Redesigning a Minibinder Against a Nucleotidyltransferase

A methionine on the face of a helix, with a glycine one turn away, marks the middle of the site on this nucleotidyltransferase from the Patescibacteria group. A helical minibinder of 78 residues lies across it. All structures and binding outcomes here are computed, with nothing measured.

Target sequence: MKRNPKLFIADIFESIELIEKHINGLTYNEFLKDITAQDAVIRRFEIIGEATKNVPDYIKQEHMQIPWKQMAGMRDMLTHEYFGIVTKRIWDTIKKDLPKLKKQIEKILEEFKIS

Starting binder: MKIDVEKLLAKVDEKDRPILREIYEKASSKFDGMTPDEAVREHLLTLADKVWEEGLDSDVIENAYKLLKEFKKQAEAQ

Predicted structure:
């Protein structure tokens, strides 16, 4: 059965929640030493980027403030062998950008409930 | 280290050379005193910043990694 767009948006939201859970209570230095937490977070960013590529253009056009291209590009970078080098970028994204993105994605989910 | 960026860029698609040159030049401003591994790290961090700040198409990112692999090869040969 073909997945509807709501499911891709839900995957993004769930993955953001899980990232927040995986890093809860960690400092950056603790994150650098916690390979399990790093792997879990990277896995969630990969899911976010893949789901983003499947979000229809009409949704992206209605929500152009969301960094769709950047989310997909981050996933593209994480598939290469050098992913460990970008750990600081990943941490900064989580701390600086993810809270706002979570609210923006949640708003899209609420729009599906109304329509 | 002395790297001929135009020789590196000759190995990537012509349409992508301007943006990839820009990324290299920003990263290379910091290369003084770096080992090849440190320079590769700085190049990757600069690429990551560009991707997250502005977004890059998938094929541009792939070509950036192609350029990075060639850069590492030349840097290690010195």
């Amino acid at each position: 059965m073909k997945r509807n767009p709501k499911l891709f948006i839900a995957d993004i939201f769930e993955s953001i929640e899980l990232i927040e859970k995986h890093i809860n209570g960690l400092t950056y230095n603790e994150f650098l030493k916690d390979i399990t937490a790093q792997d879990a977070v990277i896995r969630r960013f990969e899911i976010i980027g893949e789901a983003t590529k499947n979000v229809p253009d009409y949704i992206k056009q209605e929500h152009m403030q969301i960094p769709w291209k950047q989310m997909a590009g981050m996933r593209d970078m994480l598939t290469h062998e050098y992913f460990g080098i970008v750990t600081k970028r990943i941490w900064d994204t989580i701390k600086k950008d993810l809270p706002k993105l979570k609210k923006q994605i949640e708003k899209i989910l609420e729009e599906f409930k109304i329509s | 280290m002395k790297i001929d960026v135009e020789k590196l860029l000759a190995k990537v698609d012509e349409k992508d050379r301007p943006i990839l040159r820009e990324i290299y030049e920003k990263a290379s401003s910091k290369f003084d005193g770096m080992t090849p591994d440190e320079a590769v790290r700085e190049h990757l961090l600069t690429l990551a910043d560009k991707v997250w700040e502005e977004g890059l198409d998938s094929d541009v990112i792939e070509n950036a990694y192609k350029l990075l692999k060639e850069f590492k090869k030349q840097a290690e040969a010195q």

The methionine is target M77, and the binder reaches it and its surroundings with helices 3 and 4. Each candidate makes one or more substitutions in the reference, meaning the best binder so far, and is compared with it. The starting binder is the first reference.

Candidate 1. Swapping in D57E is predicted to leave the binder about as good as before. Binder D57, in the loop between helices 3 and 4, forms a salt bridge with target K69. Glutamate keeps that bridge and also rests against the lysine, while binder E53 gains a backbone hydrogen bond to target Q70. Either acid apparently serves, and the reference stays as it is.

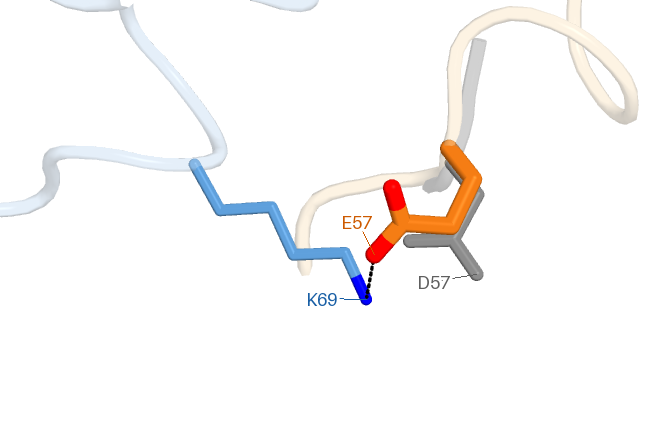
D57E beside target K69, with the old side chain in gray, the new one in orange and target residues in blue. Here and below, any dashes link polar atoms that lie close in one sampled model; a bond that most other predictions lack is treated as absent in the text.

Candidate 2. The predicted interaction between the target and the I61Y+E62V+Y65H+K72Y variant suffers greatly. All of these lie on helix 4. In the reference, I61 sits against target G73 and D76, E62 hydrogen-bonds to target H80, Y65 to the backbone of target M77, and K72 to target Y82. The variant has no reliable pose, so the loss cannot be traced to any one substitution. It is dropped.

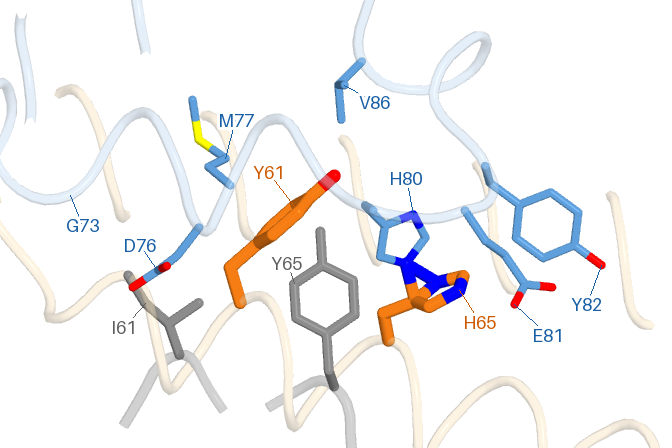
I61Y and Y65H with target G73, D76, M77, H80 and Y82.

Candidate 3. W52N in the binder is expected to lower affinity for the target sharply. This helix 3 tryptophan lies among target Q70, M74, R89, T93 and D97, and hydrogen-bonds to the last. Asparagine can form hydrogen bonds too, but has none of the indole ring's broad nonpolar surface. Its complex is too uncertain to read, though the result suggests that the tryptophan is an anchor. W52 stays.

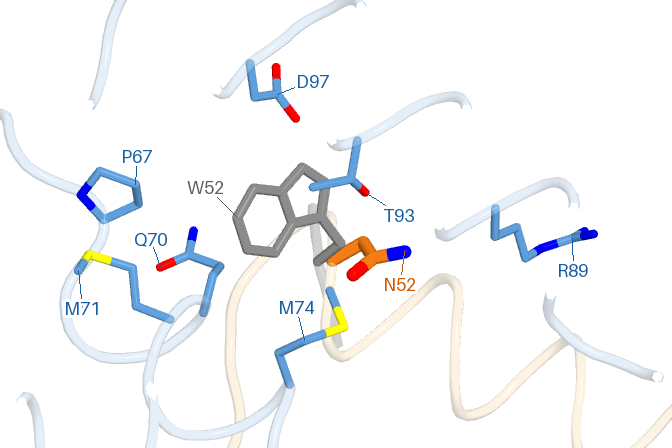
W52N among target Q70, M74, R89, T93 and D97.

Candidate 4. Carrying R41K+L44I+L56Y+D57T, the binder is predicted to be weaker than the reference. Binder R41 and L44 cover target I85 from helix 3, and L44 also reaches target Y82. In the loop, L56 only grazes target K69, whereas D57 pairs with its charge, which threonine cannot do. That may contribute, but no dependable pose emerges to separate the effects. The set is discarded.

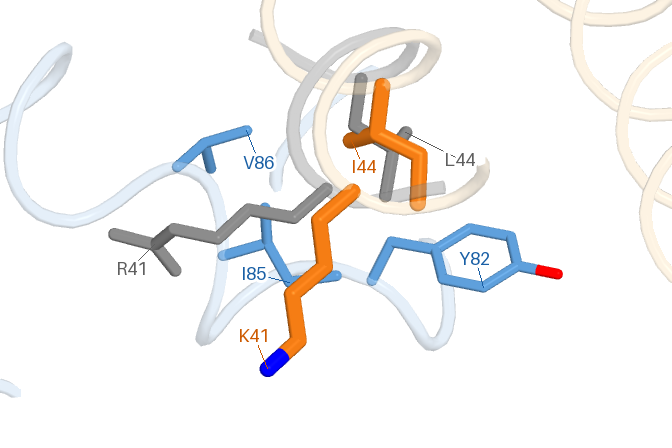
R41K and L44I near target Y82, I85 and V86.

Candidate 5. Variant E54T+I61K+Y65N+K72V behaves in the model as a severely compromised binder. Binder E54 hardly meets target Q70, but the other positions all engage the target. The set puts a charge where isoleucine meets target G73, removes the ring that lies against target M77 and H80, and takes away the hydrogen-bond donor for target Y82. Any of these could matter, and the placement is uncertain. None is kept.

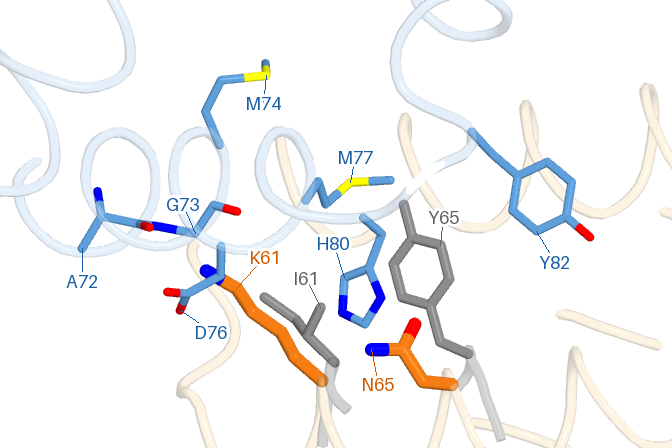
I61K and Y65N, laid onto the reference pose, with target G73, D76, M77 and H80.

Candidate 6. In the I61F variant, the computed bond with the target is much weaker than in the reference. Binder I61 fits against target G73 and D76. Since glycine has no side chain, the helices can approach closely here. Phenylalanine is still hydrophobic, so its larger, rigid shape is the likely problem, although no trustworthy pose confirms a clash. The isoleucine is retained.

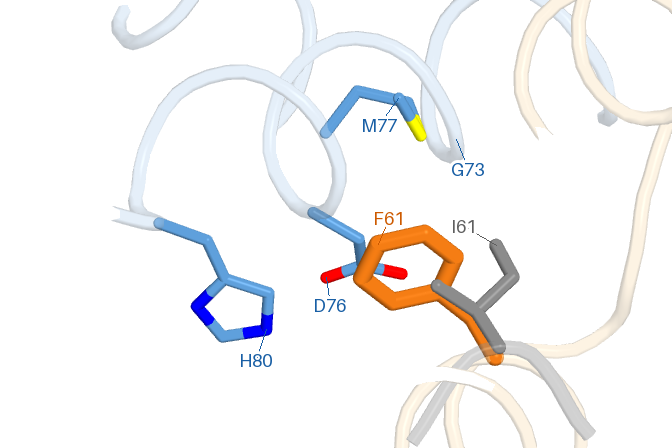
I61F facing target G73, D76, M77 and H80.

Candidate 7. Swapping in R41A+S58Y+Y65Q+K72V is predicted to leave a far weaker binder. Alanine shortens the side chain that covers target I85, and a bulky ring replaces the serine that hydrogen-bonds to target D76. The aromatic contact with target M77 and H80 and the donor to target Y82 are removed too. The model cannot settle on a complex, so the blame stays unassigned and the reference stands.

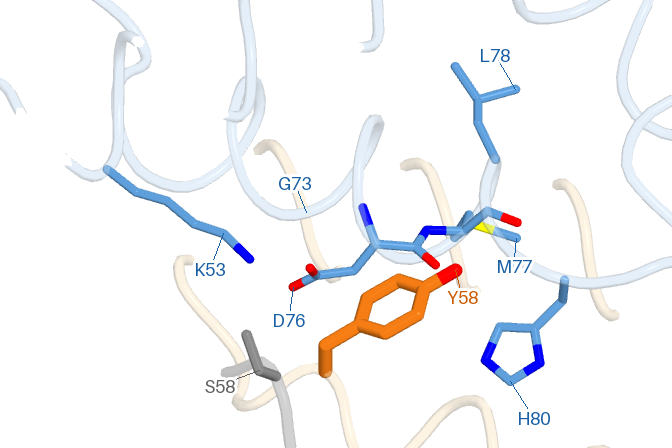
S58Y, laid onto the reference pose, near target K53, G73 and D76.

Candidate 8. The modelled interaction between the target and the R41Y+L44V+D57N+E62D variant suffers. The helix 3 substitutions reshape the cover over target I85 and Y82. D57N neutralizes the partner of target K69, and E62D shortens the acid that reaches target H80. Several look conservative, yet salt bridges depend on charge and hydrogen bonds on reach. The new contacts cannot be determined, and the set is rejected.

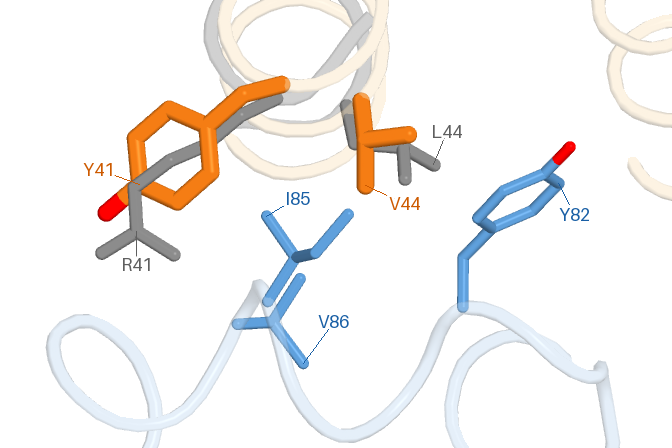
R41Y and L44V with target Y82, I85 and V86.

Candidate 9. R41E+L47K+G55P+D57P in the binder is expected to lower affinity greatly. The charge beside target I85 is reversed, and lysine replaces a leucine that lies against the nonpolar target M77. Prolines enter the loop at G55, which only brushes target K69 and Q70, and at the salt-bridging D57. A buried charge or a distorted loop could explain the loss, but no reliable pose shows either. The reference is unchanged.

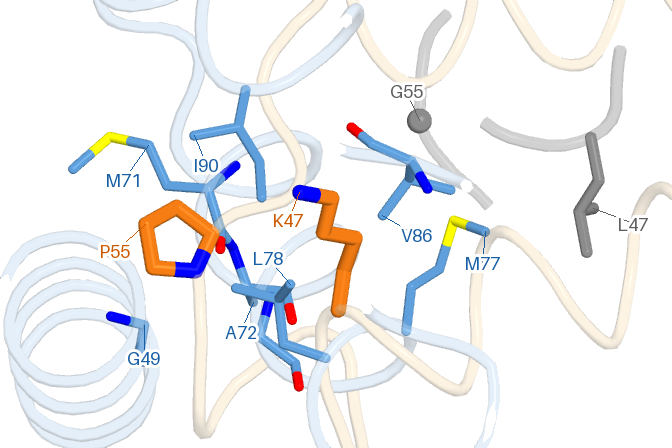
L47K and G55P, laid onto the reference pose, with target residues including M71, A72, M77 and L78.

Candidate 10. Carrying R41Y+L47M+L56Y+K72R, the binder is predicted to be much weaker than the reference. L47M keeps a nonpolar side chain for target M77, and K72R keeps a positive donor for target Y82. The tyrosines add bulk at positions next to target I85 and K69. The old contacts offer no clear explanation for so large a loss, and the new ones are unresolved. Nothing is carried forward.

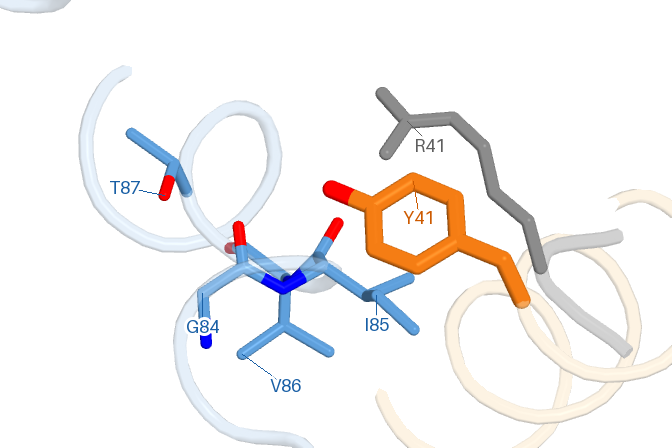
R41Y, laid onto the reference pose, beside target G84, I85, V86 and T87.

Candidate 11. Variant L45Q+L47N+W52K+Y65W behaves in the prediction as a badly compromised binder. Polar side chains replace the leucines against target I85 and M77, lysine replaces the tryptophan, and a larger ring replaces the tyrosine by target H80. No credible pose results. Losing W52 could be enough, given candidate 3, so this says little about the other positions. The variant is set aside.

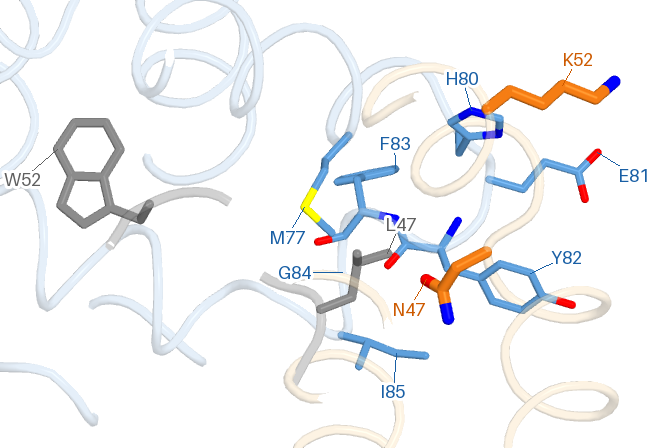
L47N and W52K, laid onto the reference pose, with target M77, H80, Y82 and I85.

Candidate 12. In the S58A variant, the predicted bond with the target is weaker than in the reference. Binder S58, at the start of helix 4, hydrogen-bonds to target D76. Alanine is nearly the same size but lacks the hydroxyl. Although the variant's pose is uncertain, so small a change points to that polar contact as useful. The serine remains.

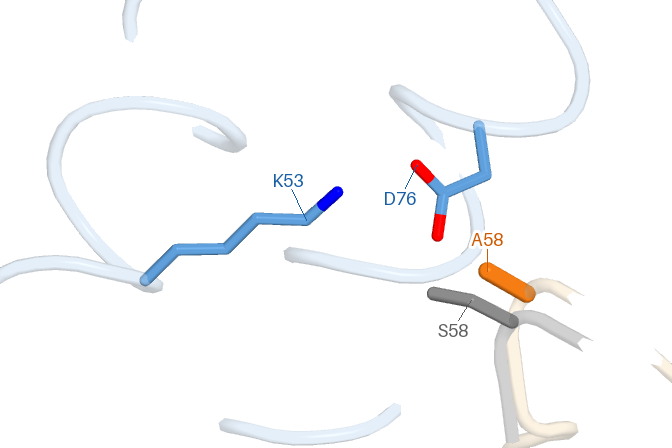
S58A near target K53 and D76.

Candidate 13. Swapping in S58R is predicted to leave the binder weaker. Arginine might in principle replace the serine's hydrogen bond with a salt bridge to target D76, but it is far longer and would bring a positive charge near target K53. The model finds no convincing arrangement. Taken with S58A, this suggests that the position needs both small size and polarity, and S58 is kept.

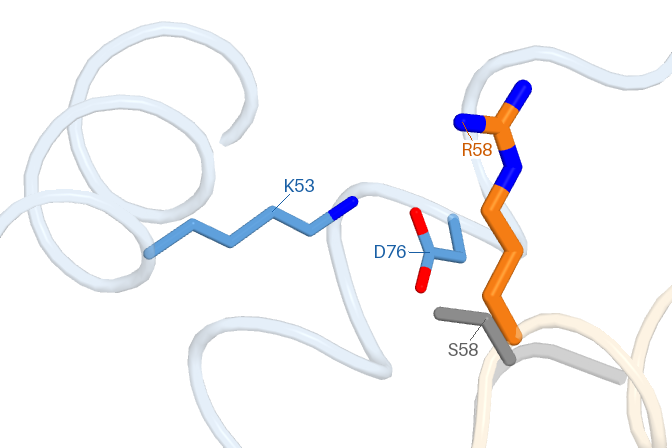
S58R near target K53 and D76.

Candidate 14. The predicted interaction between the target and the R41E variant benefits greatly. Like arginine, glutamate lies against target I85, and it adds a salt bridge to target K88. Binder L45 and D49 now nestle against target R89, while binder W52 loses that contact, and the binder's own K69 pairs with target E81. An acid plausibly suits this positively charged stretch better than arginine does. The same substitution was in candidate 9, where its companions evidently masked the benefit. This variant becomes the reference.

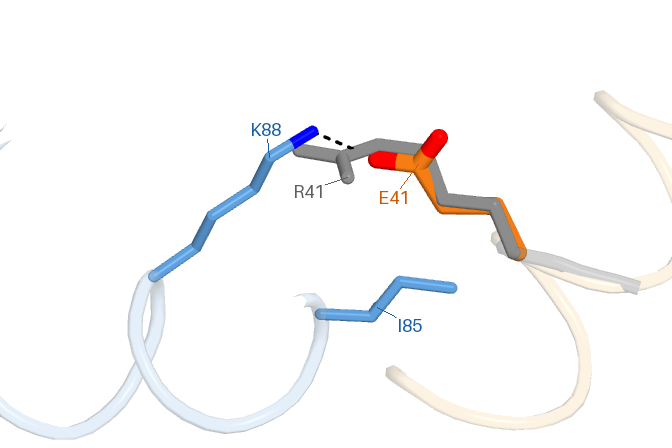
R41E with target I85 and K88.

Candidate 15. L45I in the binder is expected to lower affinity sharply. Leucine touches both target I85 and R89, whereas isoleucine keeps only I85. The bridge from binder E41 to target K88 disappears, as does the close packing of binder D49 with target R89. Binder W52 regains target R89 but loses target M71. Branching next to the backbone may shift how helix 3 sits. The R41E reference stands.

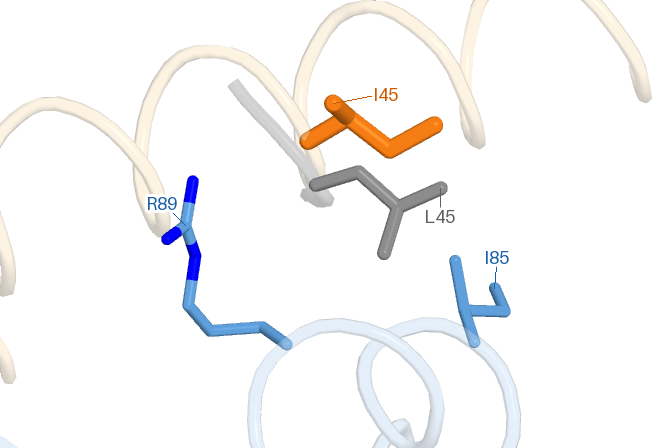
L45I with target I85 and R89.

Candidate 16. Carrying Y24F, the binder is predicted to be weaker than the reference. This position is on helix 2, and neither ring makes lasting contact with the target, so the interface does not explain the result. The missing hydroxyl may matter to the binder's own fold. Y24 is retained.

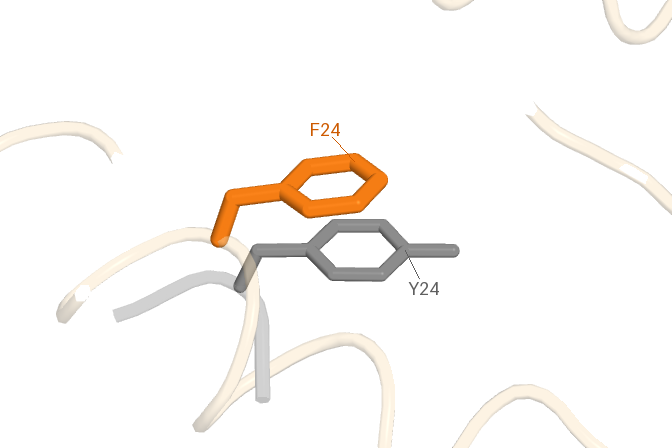
Y24F, with no target residue near enough to be drawn.

Candidate 17. Variant D16N+L44V+L45S+L67M behaves in the model as an improved binder. Valine at 44 keeps target Y82 and I85 but releases target V86. Serine at 45 trades leucine's nonpolar contacts for hydrogen bonds with target R89, one involving backbone. Positions 16 and 67 stay clear of the target. Binder V40 now reaches target Y82, and binder W52 gains target V86 and R89 while leaving target Q70. The bridge to target K88 and the packing of binder D49 with target R89 are lost. Smaller side chains may let helix 3 settle differently, but no single substitution can be credited. The whole set enters the reference.

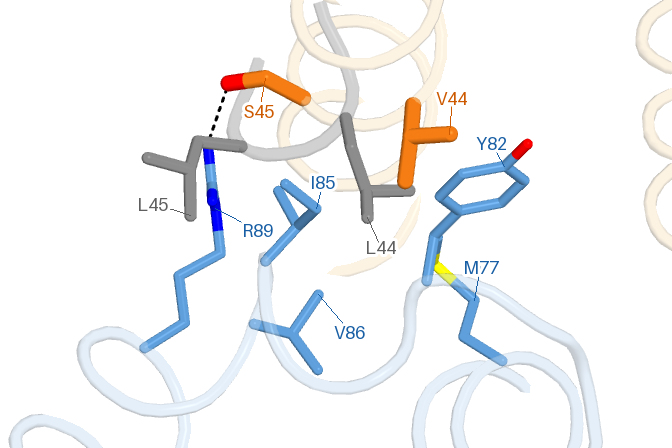
L44V and L45S with target M77, Y82, I85, V86 and R89.

Candidate 18. In the V60T variant, the computed bond with the target is weaker than in the reference. Neither residue at this helix 4 position touches the target consistently, so contacts give no explanation. Threonine has valine's shape but swaps a methyl for a hydroxyl, which might disturb the binder's internal packing. The valine stays.

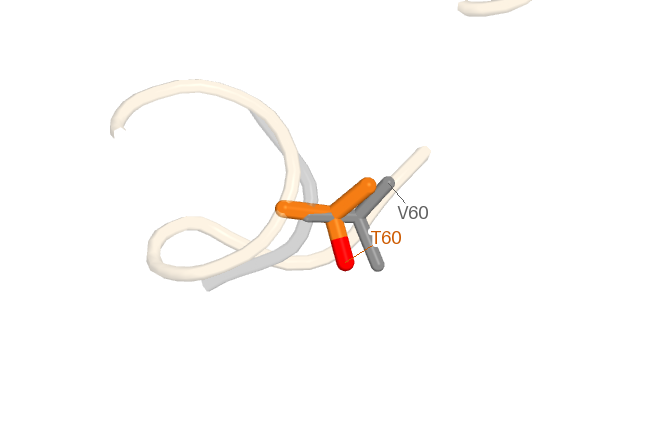
V60T, with no target residue close enough to be shown.

The best design overall is candidate 17, which carries D16N+R41E+L44V+L45S+L67M. It is predicted to bind far better than the starting binder, and its interface is modelled with confidence.

Final binder: MKIDVEKLLAKVDEKNRPILREIYEKASSKFDGMTPDEAVEEHVSTLADKVWEEGLDSDVIENAYKMLKEFKKQAEAQ

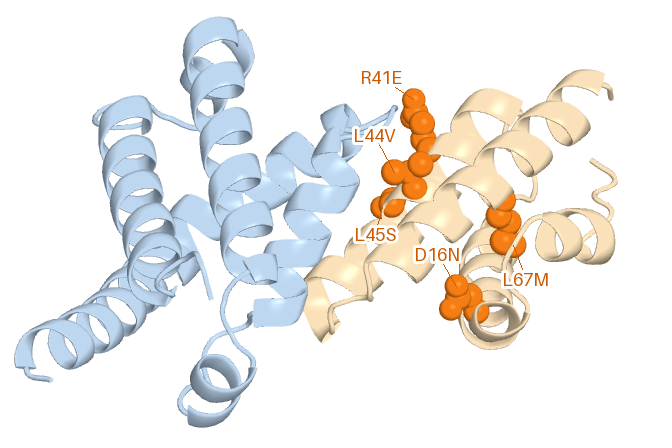
The final complex, with the target in pale blue, the binder in pale orange and the side chains that differ from the start as orange spheres.

The predictions favor a nonpolar center, with binder L47, A48 and V51 around target M77 and isoleucine at 61 against target G73. They favor tryptophan at 52, which in the final model lies among target M74, V86, R89 and I90 and hydrogen-bonds to target T93. Binder V40, V44 and L68 cover target Y82, and Y65 rests against target H80.

Around that center, the favored design offers matching polar partners: an acid at 57 for target K69, serine at 58 for target K53 and D76, and S45 and D49 for target R89. Binder E62 and K72 hydrogen-bond to target H80 and Y82, though neither was tested alone. Glutamate is preferred to arginine at 41, even though its bridge to target K88 does not persist in the final model.

The predictions argue against shrinking binder W52, putting an aromatic ring at 61, placing isoleucine at 45, and stripping or enlarging the serine at 58. They also favor leaving binder Y24 and V60 alone, although neither makes steady contact with the target.